The target was a response regulator transcription factor from Shewanella, possibly a single domain of it.

Target sequence: MQKILVISNSVSCSPLLIDFLRLNGFQVSEVDDRQPIMDLISRESPRLVLFDLPLDKTSGFAQCQAIRVSSNIPIILISLSASQKERHQGFHCGADDFVCKPFSLSELLLRIKSVLKRSANRD

Starting minibinder sequence: MSEKAYRKIKEILLKAGISESIIAELKGANEPIVKEAADFLLKRGKITRETLRKVLDAFREHN

Structure prediction before any mutation:
Amino acid sequence: MQKILVISNSVSCSPLLIDFLRLNGFQVSEVDDRQPIMDLISRESPRLVLFDLPLDKTSGFAQCQAIRVSSNIPIILISLSASQKERHQGFHCGADDFVCKPFSLSELLLRIKSVLKRSANRD
Amino acid sequence: MSEKAYRKIKEILLKAGISESIIAELKGANEPIVKEAADFLLKRGKITRETLRKVLDAFREHN
Repeated sequence: MQKILVISNSVSCSPLLIDFLRLNGFQVSEVDDRQPIMDLISRESPRLVLFDLPLDKTSGFAQCQAIRVSSNIPIILISLSASQKERHQGFHCGADDFVCKPFSLSELLLRIKSVLKRSANRD
Repeated sequence: MSEKAYRKIKEILLKAGISESIIAELKGANEPIVKEAADFLLKRGKITRETLRKVLDAFREHN
């Protein structure tokens, strides 16, 4: 069973998404974006990180980049909205995909599977 | 979706016992996204088929 780490703040929680992912065969750990995320990644060894970005995306982009410095773990960024410039910044910081709310649950699942498949082929 | 549609759908889902945090995930959604989420809630036993019908009717009536 593949593990997904969901990073969010208290106002961005996605309980419908988490329930959906669990029913589709994933272990899901949800953590607050104030937690020591690199320690959690090291301990839990997730196969993918979903980062539900706060409204001020700057800290989230910095955390994404920090994860990428020491890890090739797939990262999908989730946001309420994003300009094309913000999308480019997310990919520049090392994200593998960028998804805006509201999103289709089944479409996000396909994106997760696609990113996981690409990651496995690179191993 | 319009604000009017969202307010009506929120009323319907709150009455069915669905949390505000789940309902907020639907804000701004188009009909396919709303239908997918409602179908999932039905599959989970969280709403009835009647509630699903009311949600879709409210979306269509106010958009």

All structures and effects on binding described here came from computational prediction, and none was measured in a laboratory.

The first variant changed binder Leu41 to Val, and predicted binding was weaker. From the binder's third helix, the leucine had rested against target Leu16; with valine, the binder could no longer be placed reliably on the target. Valine is also hydrophobic, but it is shorter and less suited to a helix, so it may have failed to reach Leu16. The starting sequence remained the working design.

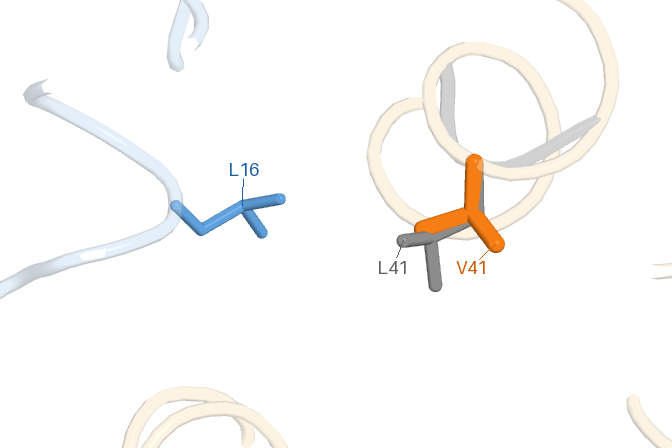
Binder Leu41 to Val, overlaid on the earlier pose near target Leu16, with the old side chain in gray, the new one in orange and the target in blue. Dashes in these pictures mark polar contacts in a single prediction; the text goes by what most predictions agree on, which may be fewer bonds.

Swapping binder Ile33 to Ala, also in the third helix, weakened the modelled interaction. Isoleucine had lain against target Phe103 and Ser104, whereas the alanine variant had no dependable bound arrangement. A lone methyl group probably left too much of that surface uncovered, and Ile33 was kept.

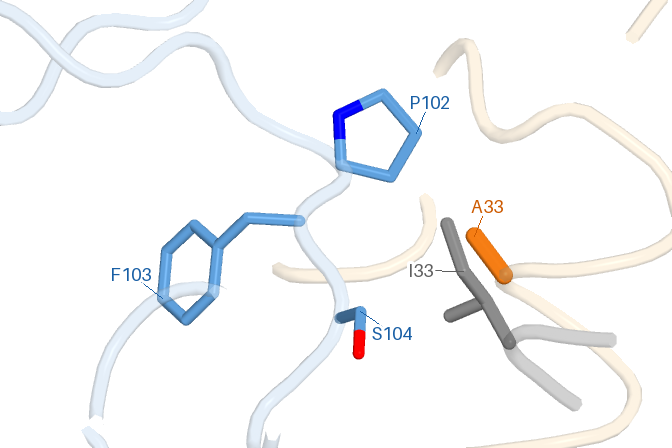
Binder Ile33 to Ala, with target Pro102, Phe103 and Ser104.

With Glu25 changed to Arg in its second helix, the binder was predicted to bind more weakly. The glutamate had touched target Ser14 and Leu16 and made a hydrogen bond to the Leu16 backbone. The variant's placement was uncertain, so the explanation rested on chemistry: a carboxylate can accept a hydrogen bond from a backbone NH, which arginine's longer, positively charged side chain cannot do.

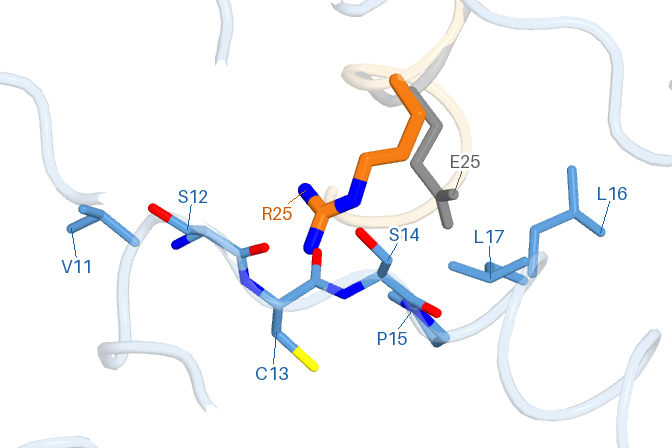
Binder Glu25 to Arg, overlaid on the earlier pose beside the target stretch from Val11 to Leu17.

Changing binder Ala37 to Phe left predicted binding about the same. This third-helix alanine had only grazed target Leu16, and the phenylalanine ring made fuller contact with it. However, binder Glu25 lost both its packing against Leu16 and its hydrogen bond to that residue's backbone. The gain and the losses may have cancelled, and the swap was not carried forward.

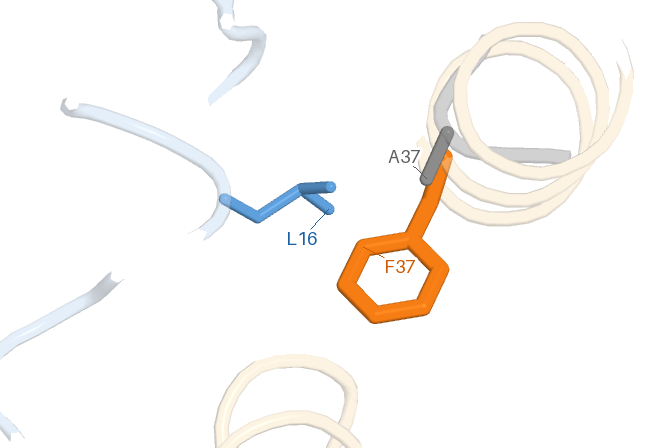
Binder Ala37 to Phe, with target Leu16.

The modelled interaction got weaker when binder Ala29 was swapped to Phe. Sitting in the loop between the second and third helices, the alanine had nestled against target Pro102. No convincing complex emerged with phenylalanine, which suggested that a spot suited to a methyl group could not accommodate an aromatic ring.

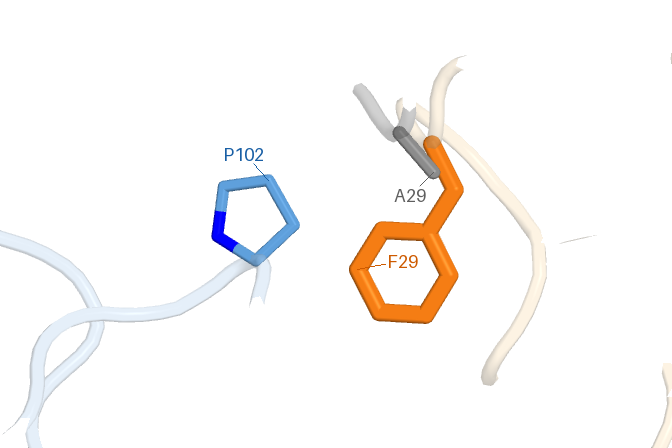
Binder Ala29 to Phe, with target Pro102.

Binder Phe40 to Met gave weaker predicted binding. The ring had projected from the third helix onto a patch formed by target Leu16, Asp19, Phe20 and Leu23, while the methionine variant was too uncertainly placed for its contacts to be read. Methionine kept the nonpolar character, so the patch may also have needed the breadth and rigidity of a ring.

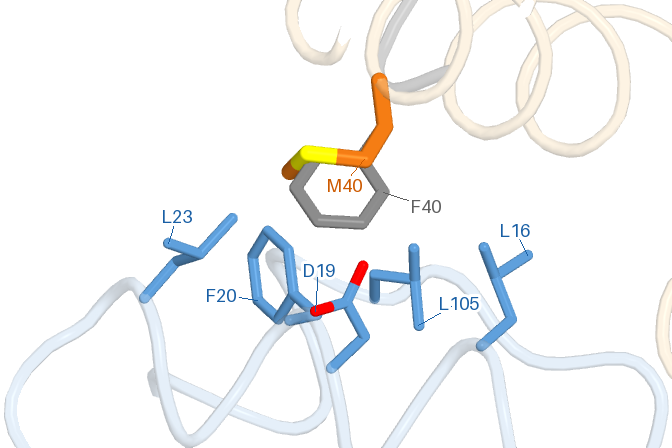
Binder Phe40 to Met, overlaid on the earlier pose among target Leu16, Asp19, Phe20, Leu23 and Leu105.

Back in the binder's loop, the Ala29 to Arg variant was predicted to bind more weakly. Alanine's contact with target Pro102 gave way to a model with no well-defined docking position. Arginine and phenylalanine differ greatly in polarity but are both large, which pointed to size as their shared problem. The working design was still the starting sequence.

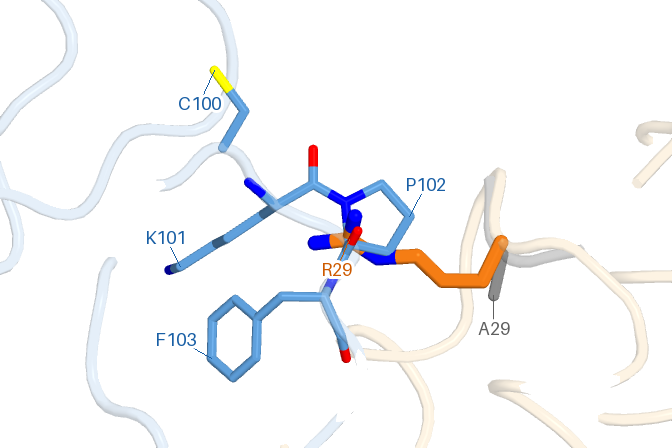
Binder Ala29 to Arg, overlaid on the earlier pose near target Cys100, Lys101, Pro102 and Phe103.

In the same loop, swapping binder Lys27 to Glu made predicted binding stronger. Both the lysine and the glutamate only brushed target Pro102, so direct contact did not explain the result. Nearby, binder Glu25 gained contact with target Pro15. Reversing the charge may have adjusted how the loop and second helix sat, or improved longer-range electrostatics. Glu27 became part of the working design.

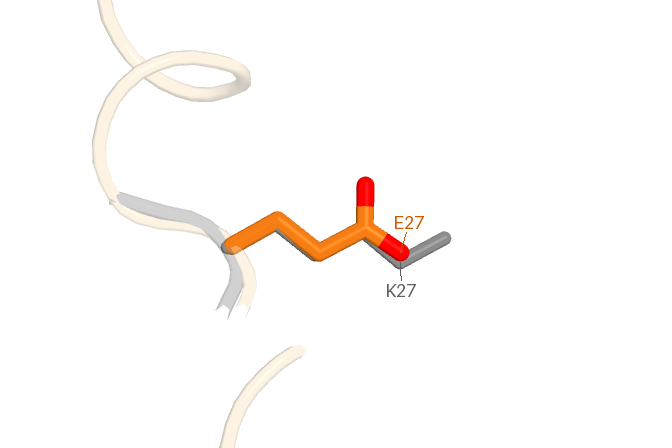
Binder Lys27 to Glu, with no target residue near enough to be drawn.

Against this new working design, binder Glu36 to Tyr made the modelled interaction much weaker. From the third helix, the glutamate had formed hydrogen bonds with target Ser104 and Ser106 and with the backbone of Leu105 and Ser106, while lying against Ser104 and Leu105. The tyrosine variant found no reliable position. These target residues lay at the start of a helix, where exposed backbone NH groups typically favor a negatively charged acceptor. A bulky, neutral phenol was probably unable to reproduce that network, and Glu36 stayed.

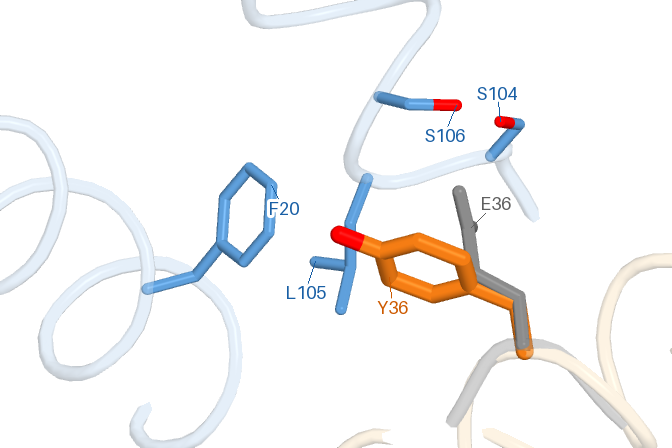
Binder Glu36 to Tyr, overlaid on the earlier pose with target Phe20, Ser104, Leu105 and Ser106.

Predicted binding was far weaker after binder Phe40 was changed to Asn. The ring had still covered target Leu16, Asp19, Phe20 and Leu23, and without it the model gave no trustworthy complex. Small, polar asparagine was a poor chemical match for this mostly hydrophobic patch. Together with the methionine result, this suggested a need for a broad nonpolar face at position 40.

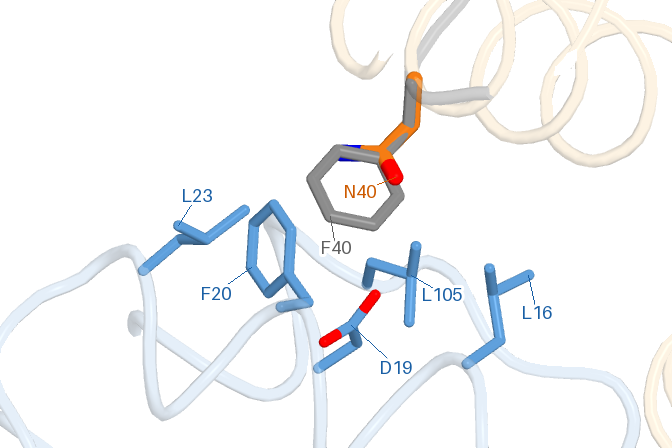
Binder Phe40 to Asn, overlaid on the earlier pose among target Leu16, Asp19, Phe20, Leu23 and Leu105.

One turn further along the third helix, binder Arg44 to Phe weakened predicted binding. Arginine had formed a salt bridge with target Asp19 and leaned on target Leu23; where the phenylalanine variant sat was unclear. A ring could in principle pack against leucine, but it could not pair with aspartate's charge, so loss of the salt bridge was a likely cause.

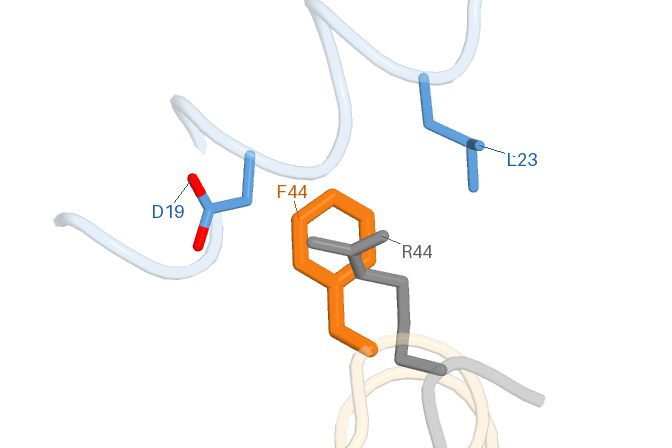
Binder Arg44 to Phe, with target Asp19 and Leu23.

The variant that changed binder Ser21 to Ala was predicted to bind more tightly. In the second helix, serine had made only glancing contact with target Pro15, whereas alanine settled against it. A methyl group suits proline's nonpolar ring, and alanine also favors a helix more than serine does, so either effect could have contributed. Ala21 joined Glu27 in the working design.

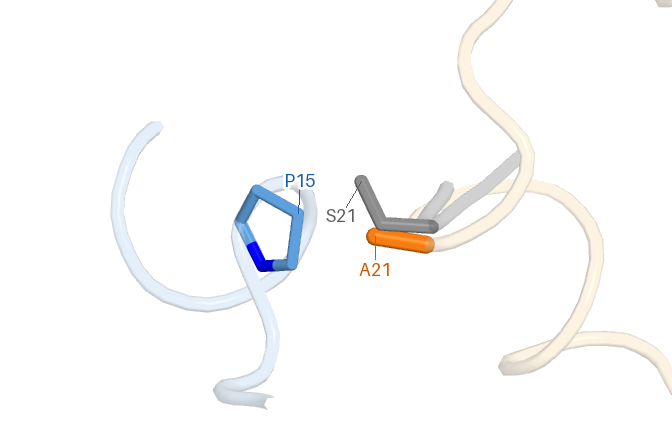
Binder Ser21 to Ala, with target Pro15.

When binder Ala29 was swapped to Glu, the modelled interaction got much weaker. The loop alanine had still been resting on target Pro102, and the variant could not be docked with any certainty. Glutamate had been favorable at binder position 27, which hardly met the target. Here it probably forced a larger, charged group into a close nonpolar contact.

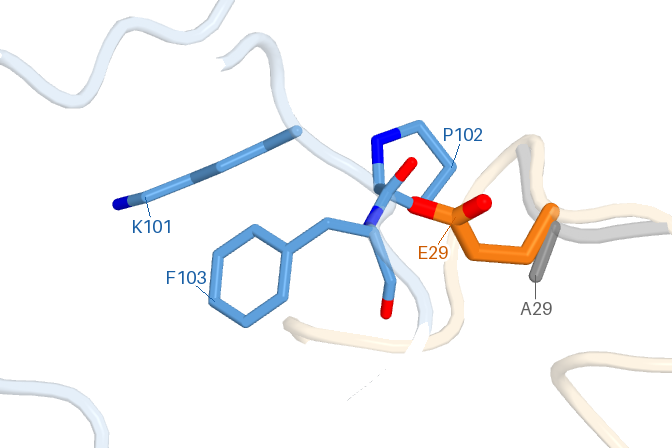
Binder Ala29 to Glu, overlaid on the earlier pose near target Lys101, Pro102 and Phe103.

Binder Ala29 to Lys put the opposite charge at that site, and predicted binding was again far weaker. No dependable arrangement replaced the one in which alanine met target Pro102. Aromatic, acidic and basic side chains had now all fared worse than alanine, making lack of room the simplest inference. The working design kept Ala29.

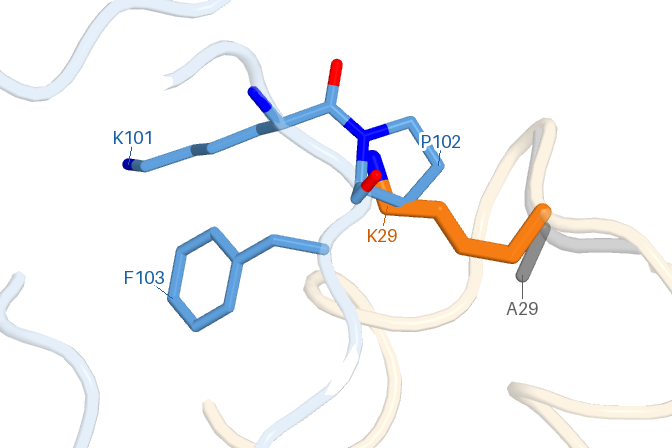
Binder Ala29 to Lys, overlaid on the earlier pose near target Lys101, Pro102 and Phe103.

Changing binder Glu25 to Gln produced a variant predicted to bind more weakly. Glutamine stayed against target Ser14 and formed a hydrogen bond to it, but lost glutamate's contact with target Leu16 and the hydrogen bond to its backbone. The two side chains are nearly the same size, so this result, like the arginine one, suggested that negative charge mattered at the start of the target helix carrying Leu16. Glu25 was retained.

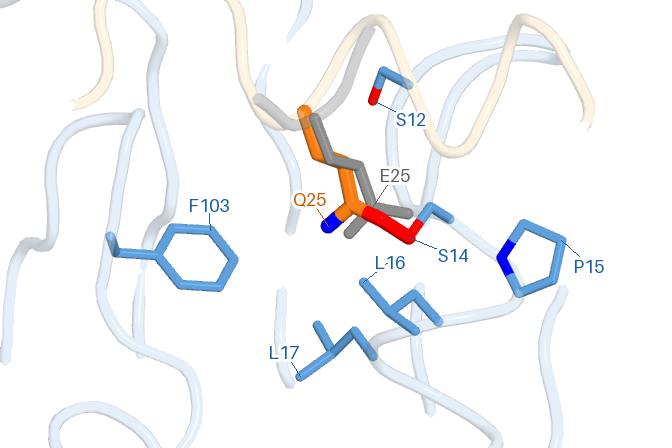
Binder Glu25 to Gln, with target Ser12, Ser14, Pro15, Leu16, Leu17 and Phe103.

Swapping binder Ile22 to Ala made predicted binding much stronger. In the working design, this second-helix isoleucine had touched target Pro15 and Leu16, while alanine touched only Leu16. The reduced contact did not by itself explain so large a gain. One possibility was that the branched side chain had held the helix away from the target, and that alanine let it seat better. Ala22 was carried forward.

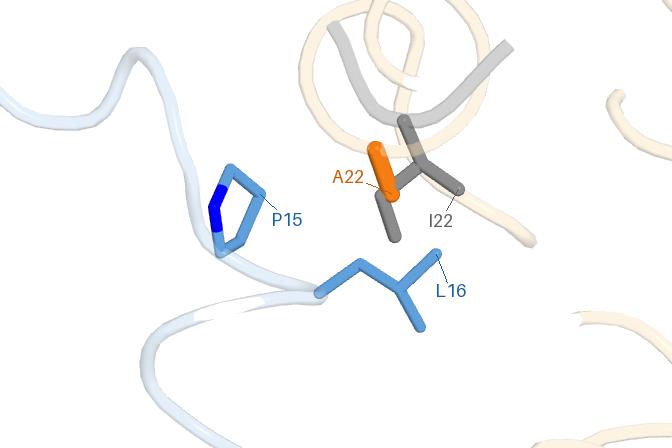
Binder Ile22 to Ala, with target Pro15 and Leu16.

The modelled interaction was essentially unchanged by binder Leu56 to Met. At this position in the fourth helix, neither side chain made consistent contact with the target. Exchanging similar hydrophobic residues outside the interface plausibly altered little, and the working design kept Leu56.

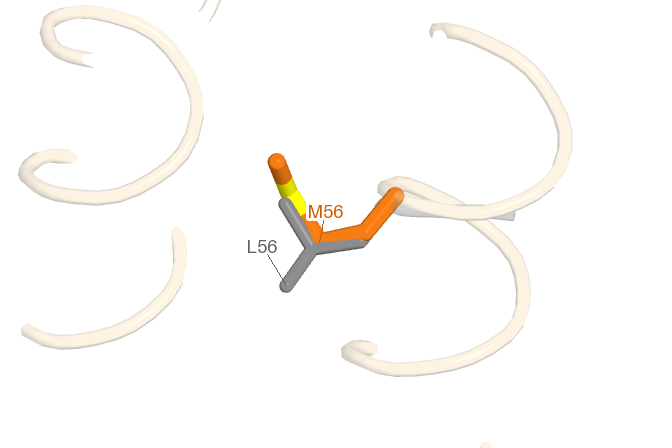
Binder Leu56 to Met, with no target residue near enough to be drawn.

The best design overall combined Lys27 to Glu, Ser21 to Ala and Ile22 to Ala. It was predicted to bind far more tightly than the starting design, and its interface was modelled with confidence.

Final minibinder sequence: MSEKAYRKIKEILLKAGISEAAIAELEGANEPIVKEAADFLLKRGKITRETLRKVLDAFREHN

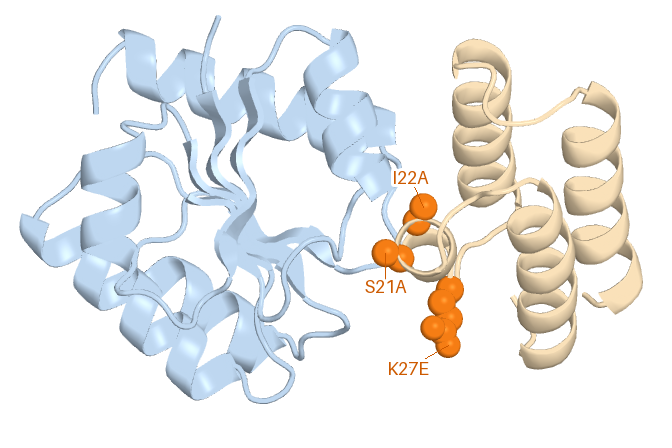
The whole final complex, with the target in pale blue, the binder in pale orange and the changed side chains, Ala21, Ala22 and Glu27, as orange spheres.

Taken together, the predictions favored a binder that offered a carboxylate to the start of each contacted target helix. In the final design, binder Glu25 made hydrogen bonds to the backbone of target Leu16 and Leu17, and binder Glu36 engaged the target stretch from Ser104 to Ser106. Binder Arg44 supplied a positive partner for target Asp19. Among these polar anchors, the predictions favored substantial hydrophobic side chains: aromatic binder Phe40 against target Asp19, Phe20 and Leu23, binder Ile33 against target Phe103 and Ser104, and binder Leu41 against target Leu16. Binder Leu26 also met target Leu16, although it was never varied.

Elsewhere, the predictions favored small residues, with alanine at binder positions 21, 22 and 29 facing target Pro15, Leu16 and Pro102, respectively. They also preferred glutamate to lysine at binder position 27, for reasons the contacts left open. Added bulk at binder position 37 brought no net benefit. The binder changes they argued against were enlarging Ala29, shortening Ile33 or Leu41, giving up the ring of Phe40, and replacing the charged groups of Glu25, Glu36 or Arg44.